Client: One arginine on the target stands out: all three binding loops of my nanobody touch it, and so does the framework. The target is UDP-2,3-diacylglucosamine hydrolase from Pseudomonadota, an enzyme of lipid A synthesis.
Target sequence: MSAPPSWTAIDFISDLHLSSAAPKTFDAFAQHMLRTEAQAVFILGDFFELWVGDDSRAGDFESQCVEVLTDAASRRTVAFMSGNRDFLVGTQMLTTCGVMALTDPTVLDAFGERLLLTHGDALCLTDLPYQQFRQIVRGEAWQQEFLAKPLSERRSLGGRMRNESEARKRLHTESDWVDIDTACAVSWMHEAATPTMIHGHTHRPATEAMAPGYTRWVLSDWDLDTPGQAPRAQVLRWQRGGLSRRAPSSAADAPRDISSVSVVVS
Starting nanobody: QVQLVESGGGLVQAGGSLRLSCAASRSSFRRLIIGWYRQAPGKQRELVADINTYGSTEYADSVKGRFTIARDNAKNTAYLQMNSLKPEDTAVYYCNALYPRIPGYFLWGQGTQVTVSS

Here is the predicted structure of the unmutated complex.
């Protein structure tokens, strides 16, 4: 896809894992979306800790997320691709918020450069059980059967996933996630004629060469709610001249002037 | 593919105890979050107990203090000890497995009937 010439800054975020159990992380996201200077924000998956279907968007926490996303999309472009936690985010949710759907991968052309955007989970090839199950749950037949279950049953997953995540954090153990496969990633970048890849999923922010002429930027996860750990959140900003990592915009930053929002048909 | 088989259901008087078992068919059991759901006639299926891959447990308020979930990874088996049973605990009990890296991977057993008489 090509960015409009009027875009001078683009933000990339991923792996916020938003839930009702992470109010500080949610607040940091809401403040960033209110105050960022970027004309576009691209969400590269695992924005929600869990999404169980678009009928859940009326829930107490989910409706707060809808409000923040809808407001943000009225002022700037918001784009979304799903990760392994929120692959059930569908057309009803995105259309309700005014958020643009992205394919995974997506090529973004801006500032005379090309970026390859992915969540990154598809490239974790050595995790064979994950790849097998990923193929199943991304299938239409499986999703139709799951979404036909009562919403209360689908929502019970949230508590079980939170119990797993909280136990992992208390033990300070690493995730079972594996890194992306370098050769496969370089093959994707070569076929797409993209010298730079941005991905999330691994929760290990880094900037590094994949091969001569090919570089990756790994997005940070967000977590401002785990006791006993330093708060973690990061935005990757793209401007003419390059990418930079920065803290999310905060309440101390001046908000964007939304009173000057205009609808121009051009 | 993992398969789940429940056992240990039956008829018991109020105040009695039962122990349900959930046996898994494959060695991947230790990577699964195991839960017990129940479904009473005319009601939706509800989660009553959960044990994660680290051994941490959660319970529905209606069963706290009466039910205990445990797992034996060497035997690929999870257990639900149900004490001080009440007539309102009457339901079909289902074992469920969840792979935490793909939360939509959601496997059910066939269920076992528990009936608590007054």
């Amino acid at each position: 896809m090509s960015a409009p010439p009027s875009w001078t800054a683009i933000d990339f975020i991923s792996d916020l894992h938003l839930s009702s159990a992470a109010p500080k992380t949610f607040d940091a996201f809401a403040q960033h979306m209110l105050r960022t200077e970027a004309q576009a924000v691209f969400i590269l998956g695992d924005f929600f800790e869990l999404w169980v279907g678009d009928d859940s968007r009326a829930g107490d926490f989910e409706s707060q997320c809808v409000e923040v996303l809808t407001d943000a999309a009225s002022r700037r472009t918001v784009a979304f691709m799903s990760g392994n936690r929120d692959f059930l985010v569908g057309t009803q949710m995105l259309t309700t918020c005014g958020v643009m759907a992205l394919t995974d991968p997506t090529v973004l052309d801006a500032f005379g450069e090309r970026l390859l955007l992915t969540h990154g989970d598809a490239l974790c090839l050595t995790d064979l059980p994950y790849q097998q199950f990923r193929q199943i749950v991304r299938g239409e037949a499986w999703q139709q059967e799951f979404l036909a279950k009562p919403l209360s049953e689908r929502r019970s997953l949230g508590g079980r996933m939170r119990n797993e995540s909280e136990a992992r954090k208390r033990l300070h153990t690493e995730s079972d996630w594996v890194d992306i496969d370098t050769a496969c990633a370089v093959s994707w970048m070569h076929e797409a004629a993209t010298p730079t890849m941005i991905h999330g999923h691994t929760h290990r922010p880094a900037t590094e060469a994949m091969a001569p002429g090919y570089t990756r930027w790994v997005l940070s996860d967000w977590d401002l709610d785990t006791p006993g750990q330093a708060p973690r959140a990061q935005v990757l900003r793209w401007q003419r001249g390059g990418l930079s990592r920065r803290a999310p915009s905060s309440a101390a930053d001046a908000p964007r002037d939304i009173s000057s929002v205009s609808v121009v048909v051009s | 593919q993992v398969q789940l088989v429940e056992s240990g259901g039956g008829l018991v008087q109020a105040g009695g105890s039962l122990r349900l078992s959930c046996a898994a068919s494959r060695s991947s059991f230790r990577r699964l979050i195991i839960g017990w759901y129940r479904q009473a006639p005319g009601k939706q299926r509800e989660l009553v107990a959960d044990i994660n891959t680290y051994g941490s447990t959660e319970y529905a308020d209606s069963v706290k203090g009466r039910f205990t979930i445990a797992r034996d990874n060497a035997k690929n088996t999870a257990y639900l000890q149900m004490n001080s049973l009440k007539p309102e605990d009457t339901a079909v009990y289902y074992c469920n497995a969840l792979y935490p890296r793909i939360p939509g991977y959601f496997l059910w057993g066939q269920g076992t009937q528990v009936t608590v008489s007054s």
What does that arginine do here?

Consultant: It is Arg160 of the target, counting straight along the chain; the nanobody is also numbered sequentially, not by an antibody scheme. In the starting model, the binder's Ile33 (CDR1), Asp50 (CDR2), Asn96 (CDR3) and Tyr37 (framework) all meet it. Around it lie charged helix residues such as Glu164 and a greasy patch that includes Phe133, Phe146 and Leu157. Structures and outcomes here, whether gains, losses or no change, are computed estimates, not measurements.

Client: The start is the baseline, then. Take binder Arg101, in CDR3. What does R101N do?

Consultant: The mutant is predicted to bind worse, so the baseline stays. Arg101 forms a salt bridge with target Asp127, and its side chain hydrogen-bonds to the backbone of Asp176. Asn101 keeps only the bond from its own backbone to Asn84. A likely reason is that asparagine, being uncharged, cannot replace the salt bridge.

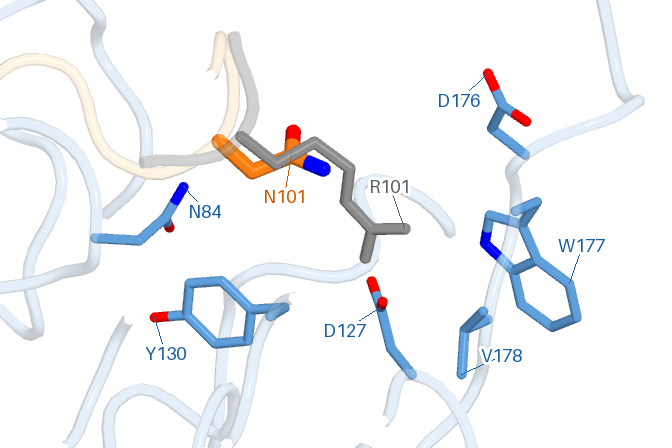
R101N, with the old side chain in gray, the new one in orange and target residues in blue, including Asn84, Asp127 and Asp176. The close-ups each come from a single predicted structure, whose polar contacts are dashed; the text follows the consensus of the predictions, so the two can differ.

Client: What if that position turns acidic and a second CDR3 residue does too: R101D + F106E?

Consultant: This mutant is predicted to bind about as well as the baseline, which is kept. Asp101 gives up Asp127 but pairs with target Arg85 and Arg168. Phe106 rests against Phe146 and Leu157; Glu106 keeps Leu157 and adds salt bridges to Lys149 and Arg160. Meanwhile, binder Tyr37 and Gln44 lose hydrogen bonds to Ser156 and Ser152. The new charge pairs may offset the losses, but the two edits cannot be judged separately.

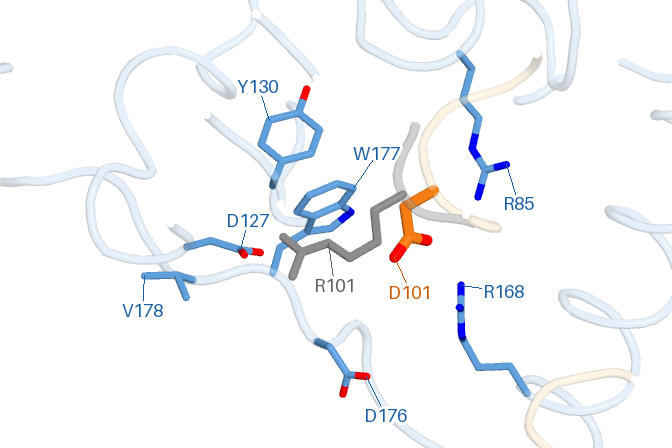
R101D from the double mutant, shown with target Arg85, Asp127, Arg168 and Trp177.

Client: Binder Asn96 faces the central arginine. What about N96Y?

Consultant: It is predicted to bind far worse, and the baseline does not change. Asn96 holds target Arg160 twice, through its backbone and through its side chain. Tyr96 has no reliably predicted placement, so its contacts cannot be read. The much larger ring probably does not fit where asparagine does.

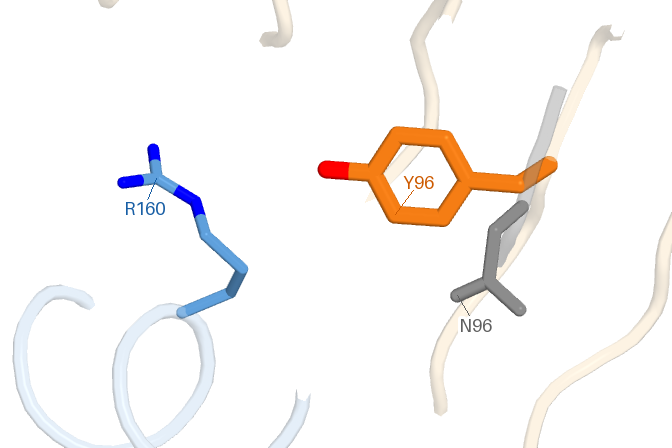
N96Y beside target Arg160.

Client: Back to position 106, this time with another aromatic: F106W?

Consultant: This mutant is predicted to bind better and becomes the new baseline. Trp106 still covers target Phe146 and Leu157, and now also lies against Lys149 and Glu153. Neighbouring Tyr105 gains contact with Ile136 and Val137. The larger aromatic surface probably accounts for the wider coverage.

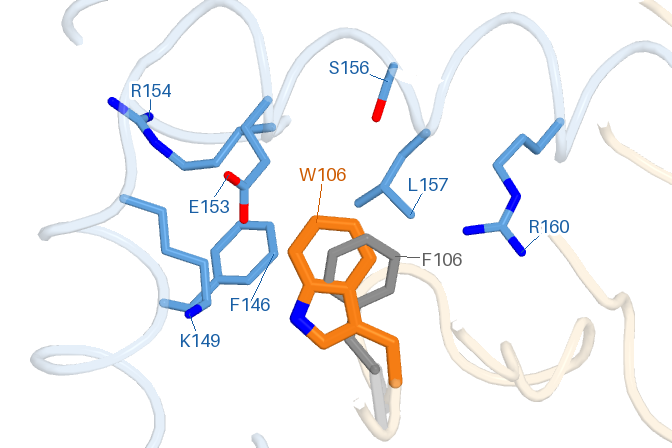
F106W among target Phe146, Lys149, Glu153 and Leu157.

Client: With Trp106 in place, is a gentler change at 96 any different? N96Q keeps the amide.

Consultant: It is predicted to bind worse, so the Trp106 design remains the baseline. Gln96 still reaches Arg160 with its side chain, but the backbone bond is gone. The whole binder also shifts: Arg45 leaves Glu153 and Asn52 loses its bond to the backbone of Asn163, while Pro103 gains Phe133, Ile136 and Val137. The extra length of glutamine may be what disturbs the fit.

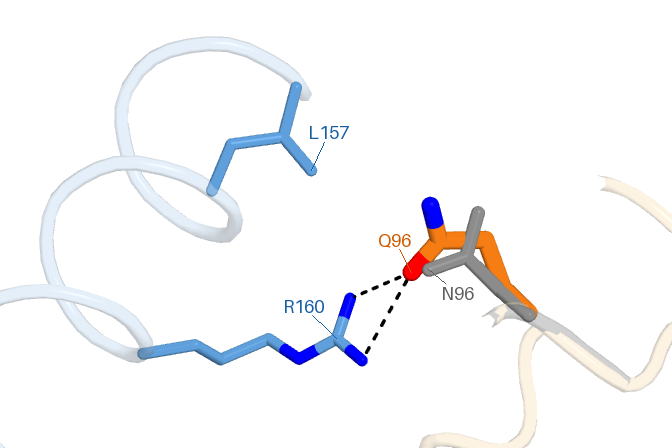
N96Q near target Leu157 and Arg160, with the old binder laid onto the new pose.

Client: Two more CDR3 positions, edited together: P100A + Y105H?

Consultant: The mutant is predicted to bind about equally well, and the baseline carries on. Ala100 still touches target Glu164 but loses a backbone hydrogen bond to Arg85. Tyr105 lies against Phe133, Ile136 and Val137; His105 only grazes Ile136. The binder shifts, bringing Pro103 to Phe133 and both Gly104 and Trp106 to Trp142, while Arg45 and Asn52 lose contacts. These gains may balance the losses, though neither edit's share is known.

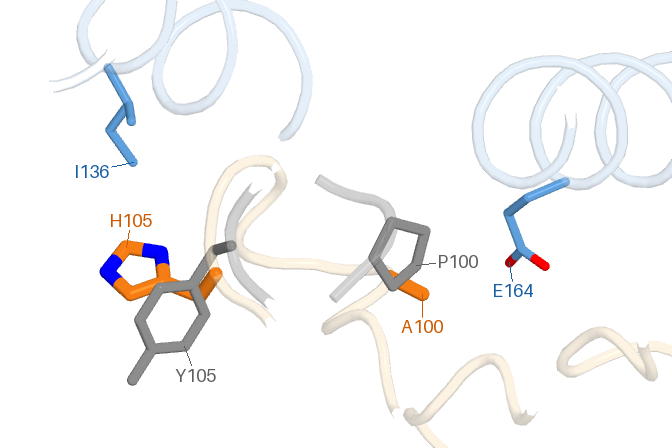
P100A and Y105H with target Ile136 and Glu164, the old binder laid onto the new pose.

Client: Binder Leu98 touches Arg160 too. Does L98I matter, given how alike the two residues are?

Consultant: It is predicted to bind worse; the baseline holds. Leu98 reaches target Leu157, Arg160 and Met161, whereas Ile98 loses Met161. Pro100's backbone bond to Arg85 disappears as well. Since size and greasiness barely change, the different branching of the side chain is the probable cause.

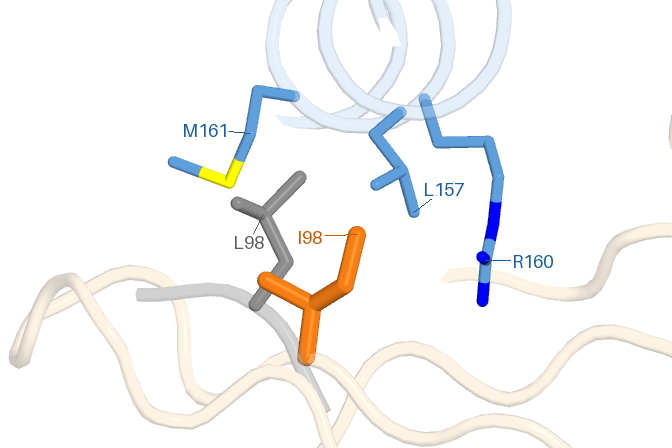
L98I against target Leu157, Arg160 and Met161.

Client: And Tyr105 by itself, as Y105N?

Consultant: That mutant is predicted to bind worse, leaving the baseline in place. Asn105 has no lasting contact with the target, so Phe133, Ile136 and Val137 all lose their partner. Tyr99 also leaves Phe133, though Pro103 moves onto Phe133 and Trp142. A small polar side chain is probably a poor substitute for an aromatic ring on this greasy patch.

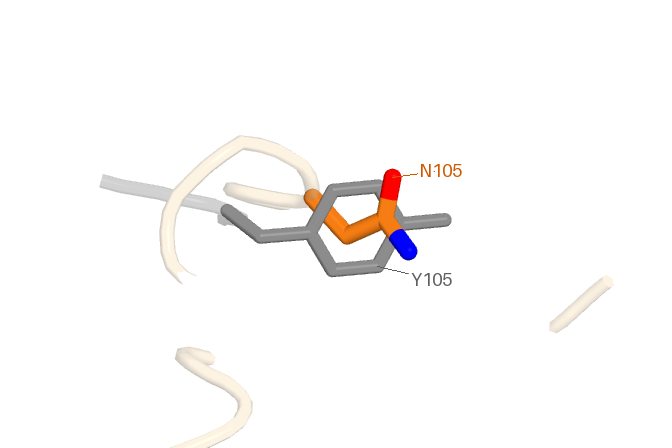
Y105N with the old binder laid onto the new pose, no target residue being close enough to draw.

Client: Now CDR2, with T53I + S56T?

Consultant: Together they are predicted to bind far worse, so neither is carried forward. Thr53 hydrogen-bonds to target Glu164 through both backbone and side chain; Ile53 keeps no firm contact. Ser56 bonds to Asn163 by its backbone and to Arg170, but Thr56 merely brushes Ala167 and Arg170. Isoleucine's side chain cannot hydrogen-bond to Glu164, which probably contributes, but the pair does not show which edit costs more.

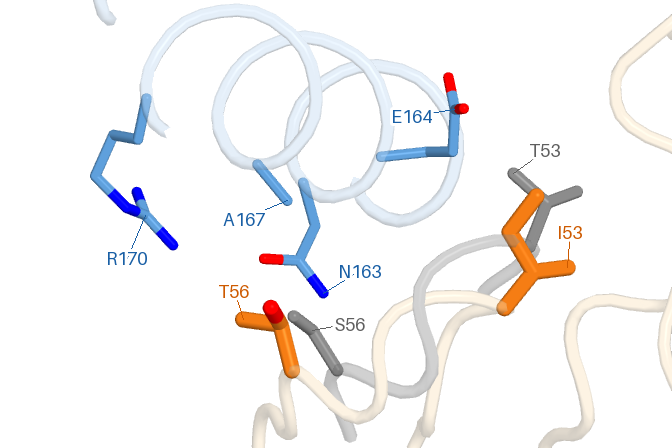
T53I and S56T with target Asn163, Glu164, Ala167 and Arg170.

Client: Gly104 has no side chain to speak of. Would G104K change anything?

Consultant: It is predicted to bind about the same, and the baseline is unchanged. Gly104 touches target Trp142, Phe146 and Leu157 only lightly, and Lys104 settles on nothing. The binder shifts: Pro103 gains Phe133, Ile136 and a backbone bond to Trp142, while Gln44 leaves Pro150 and Arg45 leaves Glu153. Those changes may cancel out.

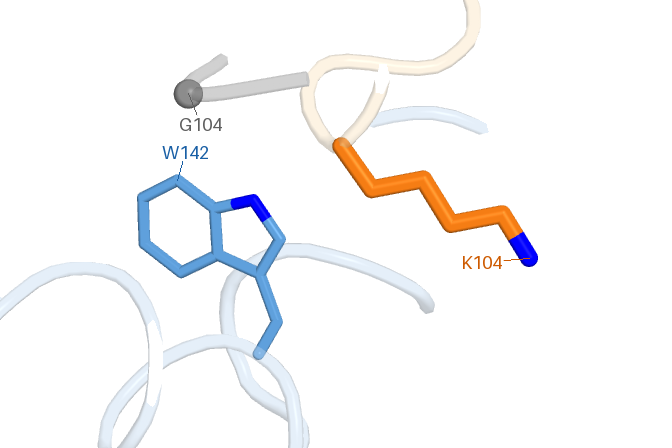
G104K near target Trp142, with the old binder laid onto the new pose.

Client: Pro103 keeps appearing in these answers. What of P103V?

Consultant: This mutant is predicted to bind better, and it replaces the baseline. Val103 keeps target Leu50 and Arg85, adds Phe87, and forms a backbone-to-backbone hydrogen bond with Asn84. Nearby, Arg101 now meets Trp177 and Gly104 bonds to Trp142 through its backbone, although Ile102 leaves Phe133 and Trp106 leaves Lys149. Valine's backbone is freer to hydrogen-bond than proline's, which probably helps.

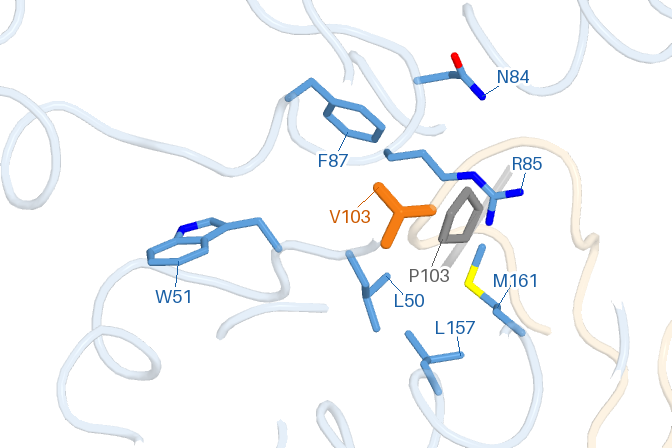
P103V with target Leu50, Asn84, Arg85 and Phe87.

Client: On top of Trp106 and Val103, consider I33T + N52T, in CDR1 and CDR2.

Consultant: The pair is predicted to bind better and becomes the baseline. Ile33 only lies against target Arg160 and Glu164; Thr33 keeps Glu164 and hydrogen-bonds to Arg160 through backbone and side chain. Asn52 gives up its bond to the backbone of Asn163, but Thr52 rests on Asn163, Glu164 and Ala167. Asp50 also gains a bond to Asn163, while Ser56 loses one. Threonine's hydroxyl probably suits Arg160 better than a purely greasy side chain, though the credit cannot be divided between the edits.

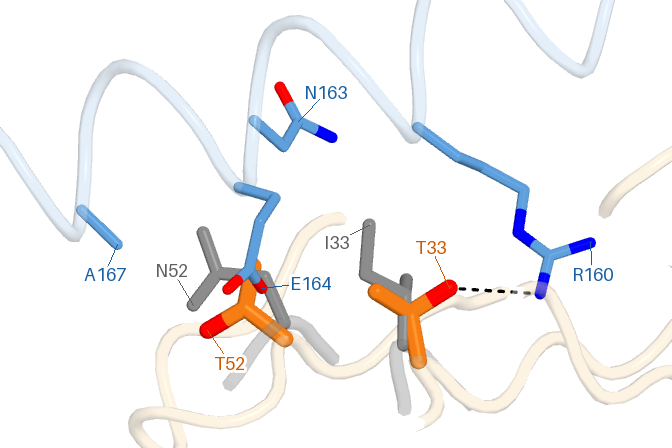
I33T and N52T with target Arg160, Asn163, Glu164 and Ala167.

Client: Next, N96V + W106N?

Consultant: It is predicted to bind far worse, and the baseline stands. Asn96 makes two hydrogen bonds to Arg160, and Trp106 covers Phe146, Lys149, Glu153, Arg154 and Leu157. Neither replacement has a dependable predicted position. Valine loses the polar amide and asparagine the aromatic surface, so both may contribute, in unknown shares.

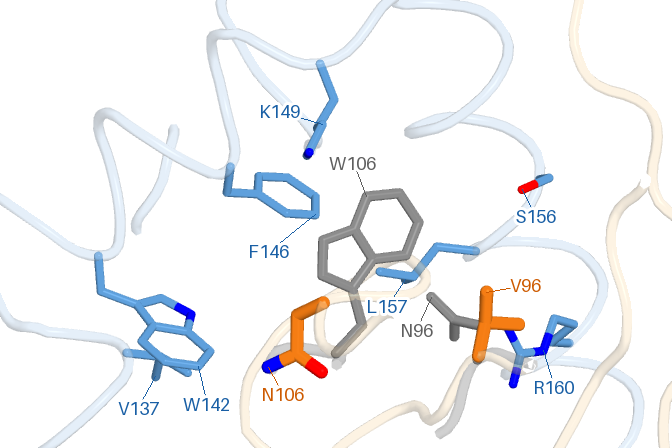
N96V and W106N with target Phe146, Leu157 and Arg160, the mutant laid onto the earlier pose.

Client: Tyr54 in CDR2 has arginines nearby. Does Y54D exploit them?

Consultant: The mutant is predicted to bind far worse, so Tyr54 stays in the baseline. Tyr54 spreads over target Glu164, Ala167, Arg168 and Leu171. Asp54 does gain a salt bridge with Arg170, but it loses Glu164 and Arg168, and elsewhere Arg31 leaves Pro129 and Arg45 leaves Glu153. One new charge pair probably does not repay the lost aromatic surface.

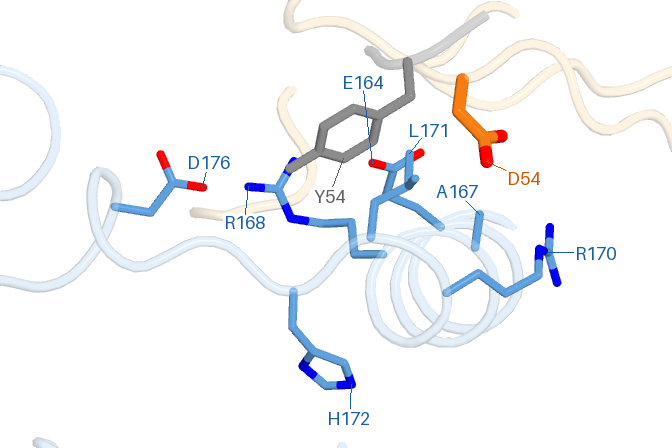
Y54D with target Glu164, Ala167, Arg168, Arg170 and Leu171.

Client: Does Thr52 need its hydroxyl, or would T52I serve?

Consultant: T52I is predicted to bind worse, and the baseline keeps threonine. Ile52 holds on to target Asn163 and Glu164 but loses Ala167. Around it, Thr33 loses its backbone bond to Arg160 and its contact with Glu164, and Asp50 loses its bond to Asn163. A bulkier, greasy side chain probably sits less well in this polar corner.

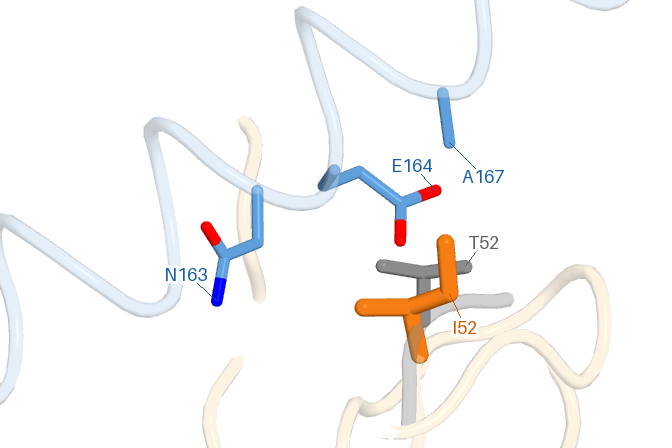
T52I with target Asn163, Glu164 and Ala167.

Client: And a larger aromatic at 54, Y54W?

Consultant: It is predicted to bind worse, so the baseline is retained. Trp54 keeps target Ala167, Arg168 and Leu171 and hydrogen-bonds to Glu164, and Arg101 regains its salt bridge with Asp127. The one listed loss is Ser56's bond to Arg170. These contacts do not clearly explain the result; tryptophan's extra bulk may be a poor fit.

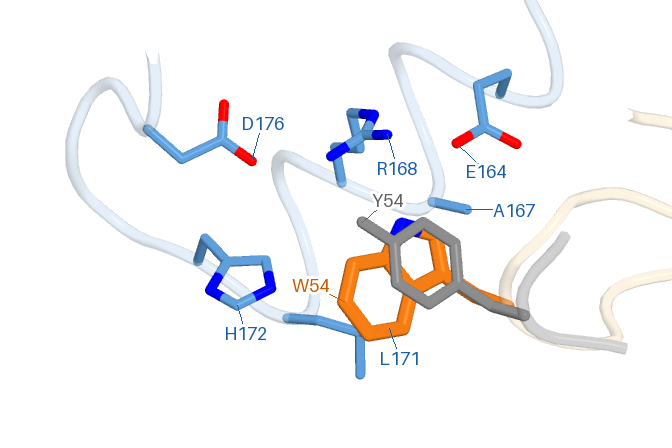
Y54W with target Glu164, Ala167, Arg168 and Leu171.

Client: Which design does that leave?

Consultant: The one carrying F106W, P103V, I33T and N52T, which is predicted to bind far better than the start.
Final nanobody: QVQLVESGGGLVQAGGSLRLSCAASRSSFRRLTIGWYRQAPGKQRELVADITTYGSTEYADSVKGRFTIARDNAKNTAYLQMNSLKPEDTAVYYCNALYPRIVGYWLWGQGTQVTVSS

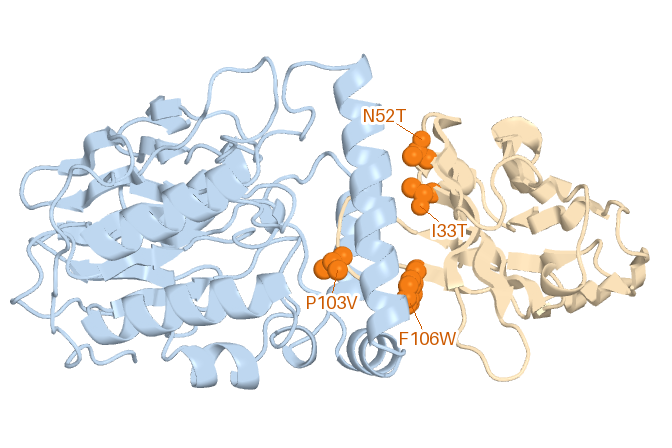
The whole final complex, with the target in pale blue, the binder in pale orange and the side chains that differ from the start as orange spheres.

Client: So what does this target want from a binder?

Consultant: The predictions favor a polar grip on Arg160 surrounded by well-fitted aromatic and greasy contacts. At 96, keep asparagine: tyrosine and glutamine both fare worse alone, and valine fails in a pair. Threonine at 33 and 52 is favored as a pair, and isoleucine at 52 is not.

Over Phe146 and Leu157, position 106 favors tryptophan over phenylalanine. Tyrosine suits 105, where asparagine is worse, though histidine is tolerated alongside P100A. Leucine suits 98, and valine suits 103, beside Asn84 and Phe87. At 54, tyrosine beats both aspartate and tryptophan, so neither added charge nor added size helps there.

At 101, arginine is favored over asparagine; aspartate holds level only together with F106E. Position 104 tolerates lysine without benefit. Avoid changing Thr53 and Ser56 together as T53I + S56T, since that puts the contacts with Glu164, Asn163 and Arg170 at risk, even if the damage cannot be pinned on one of them.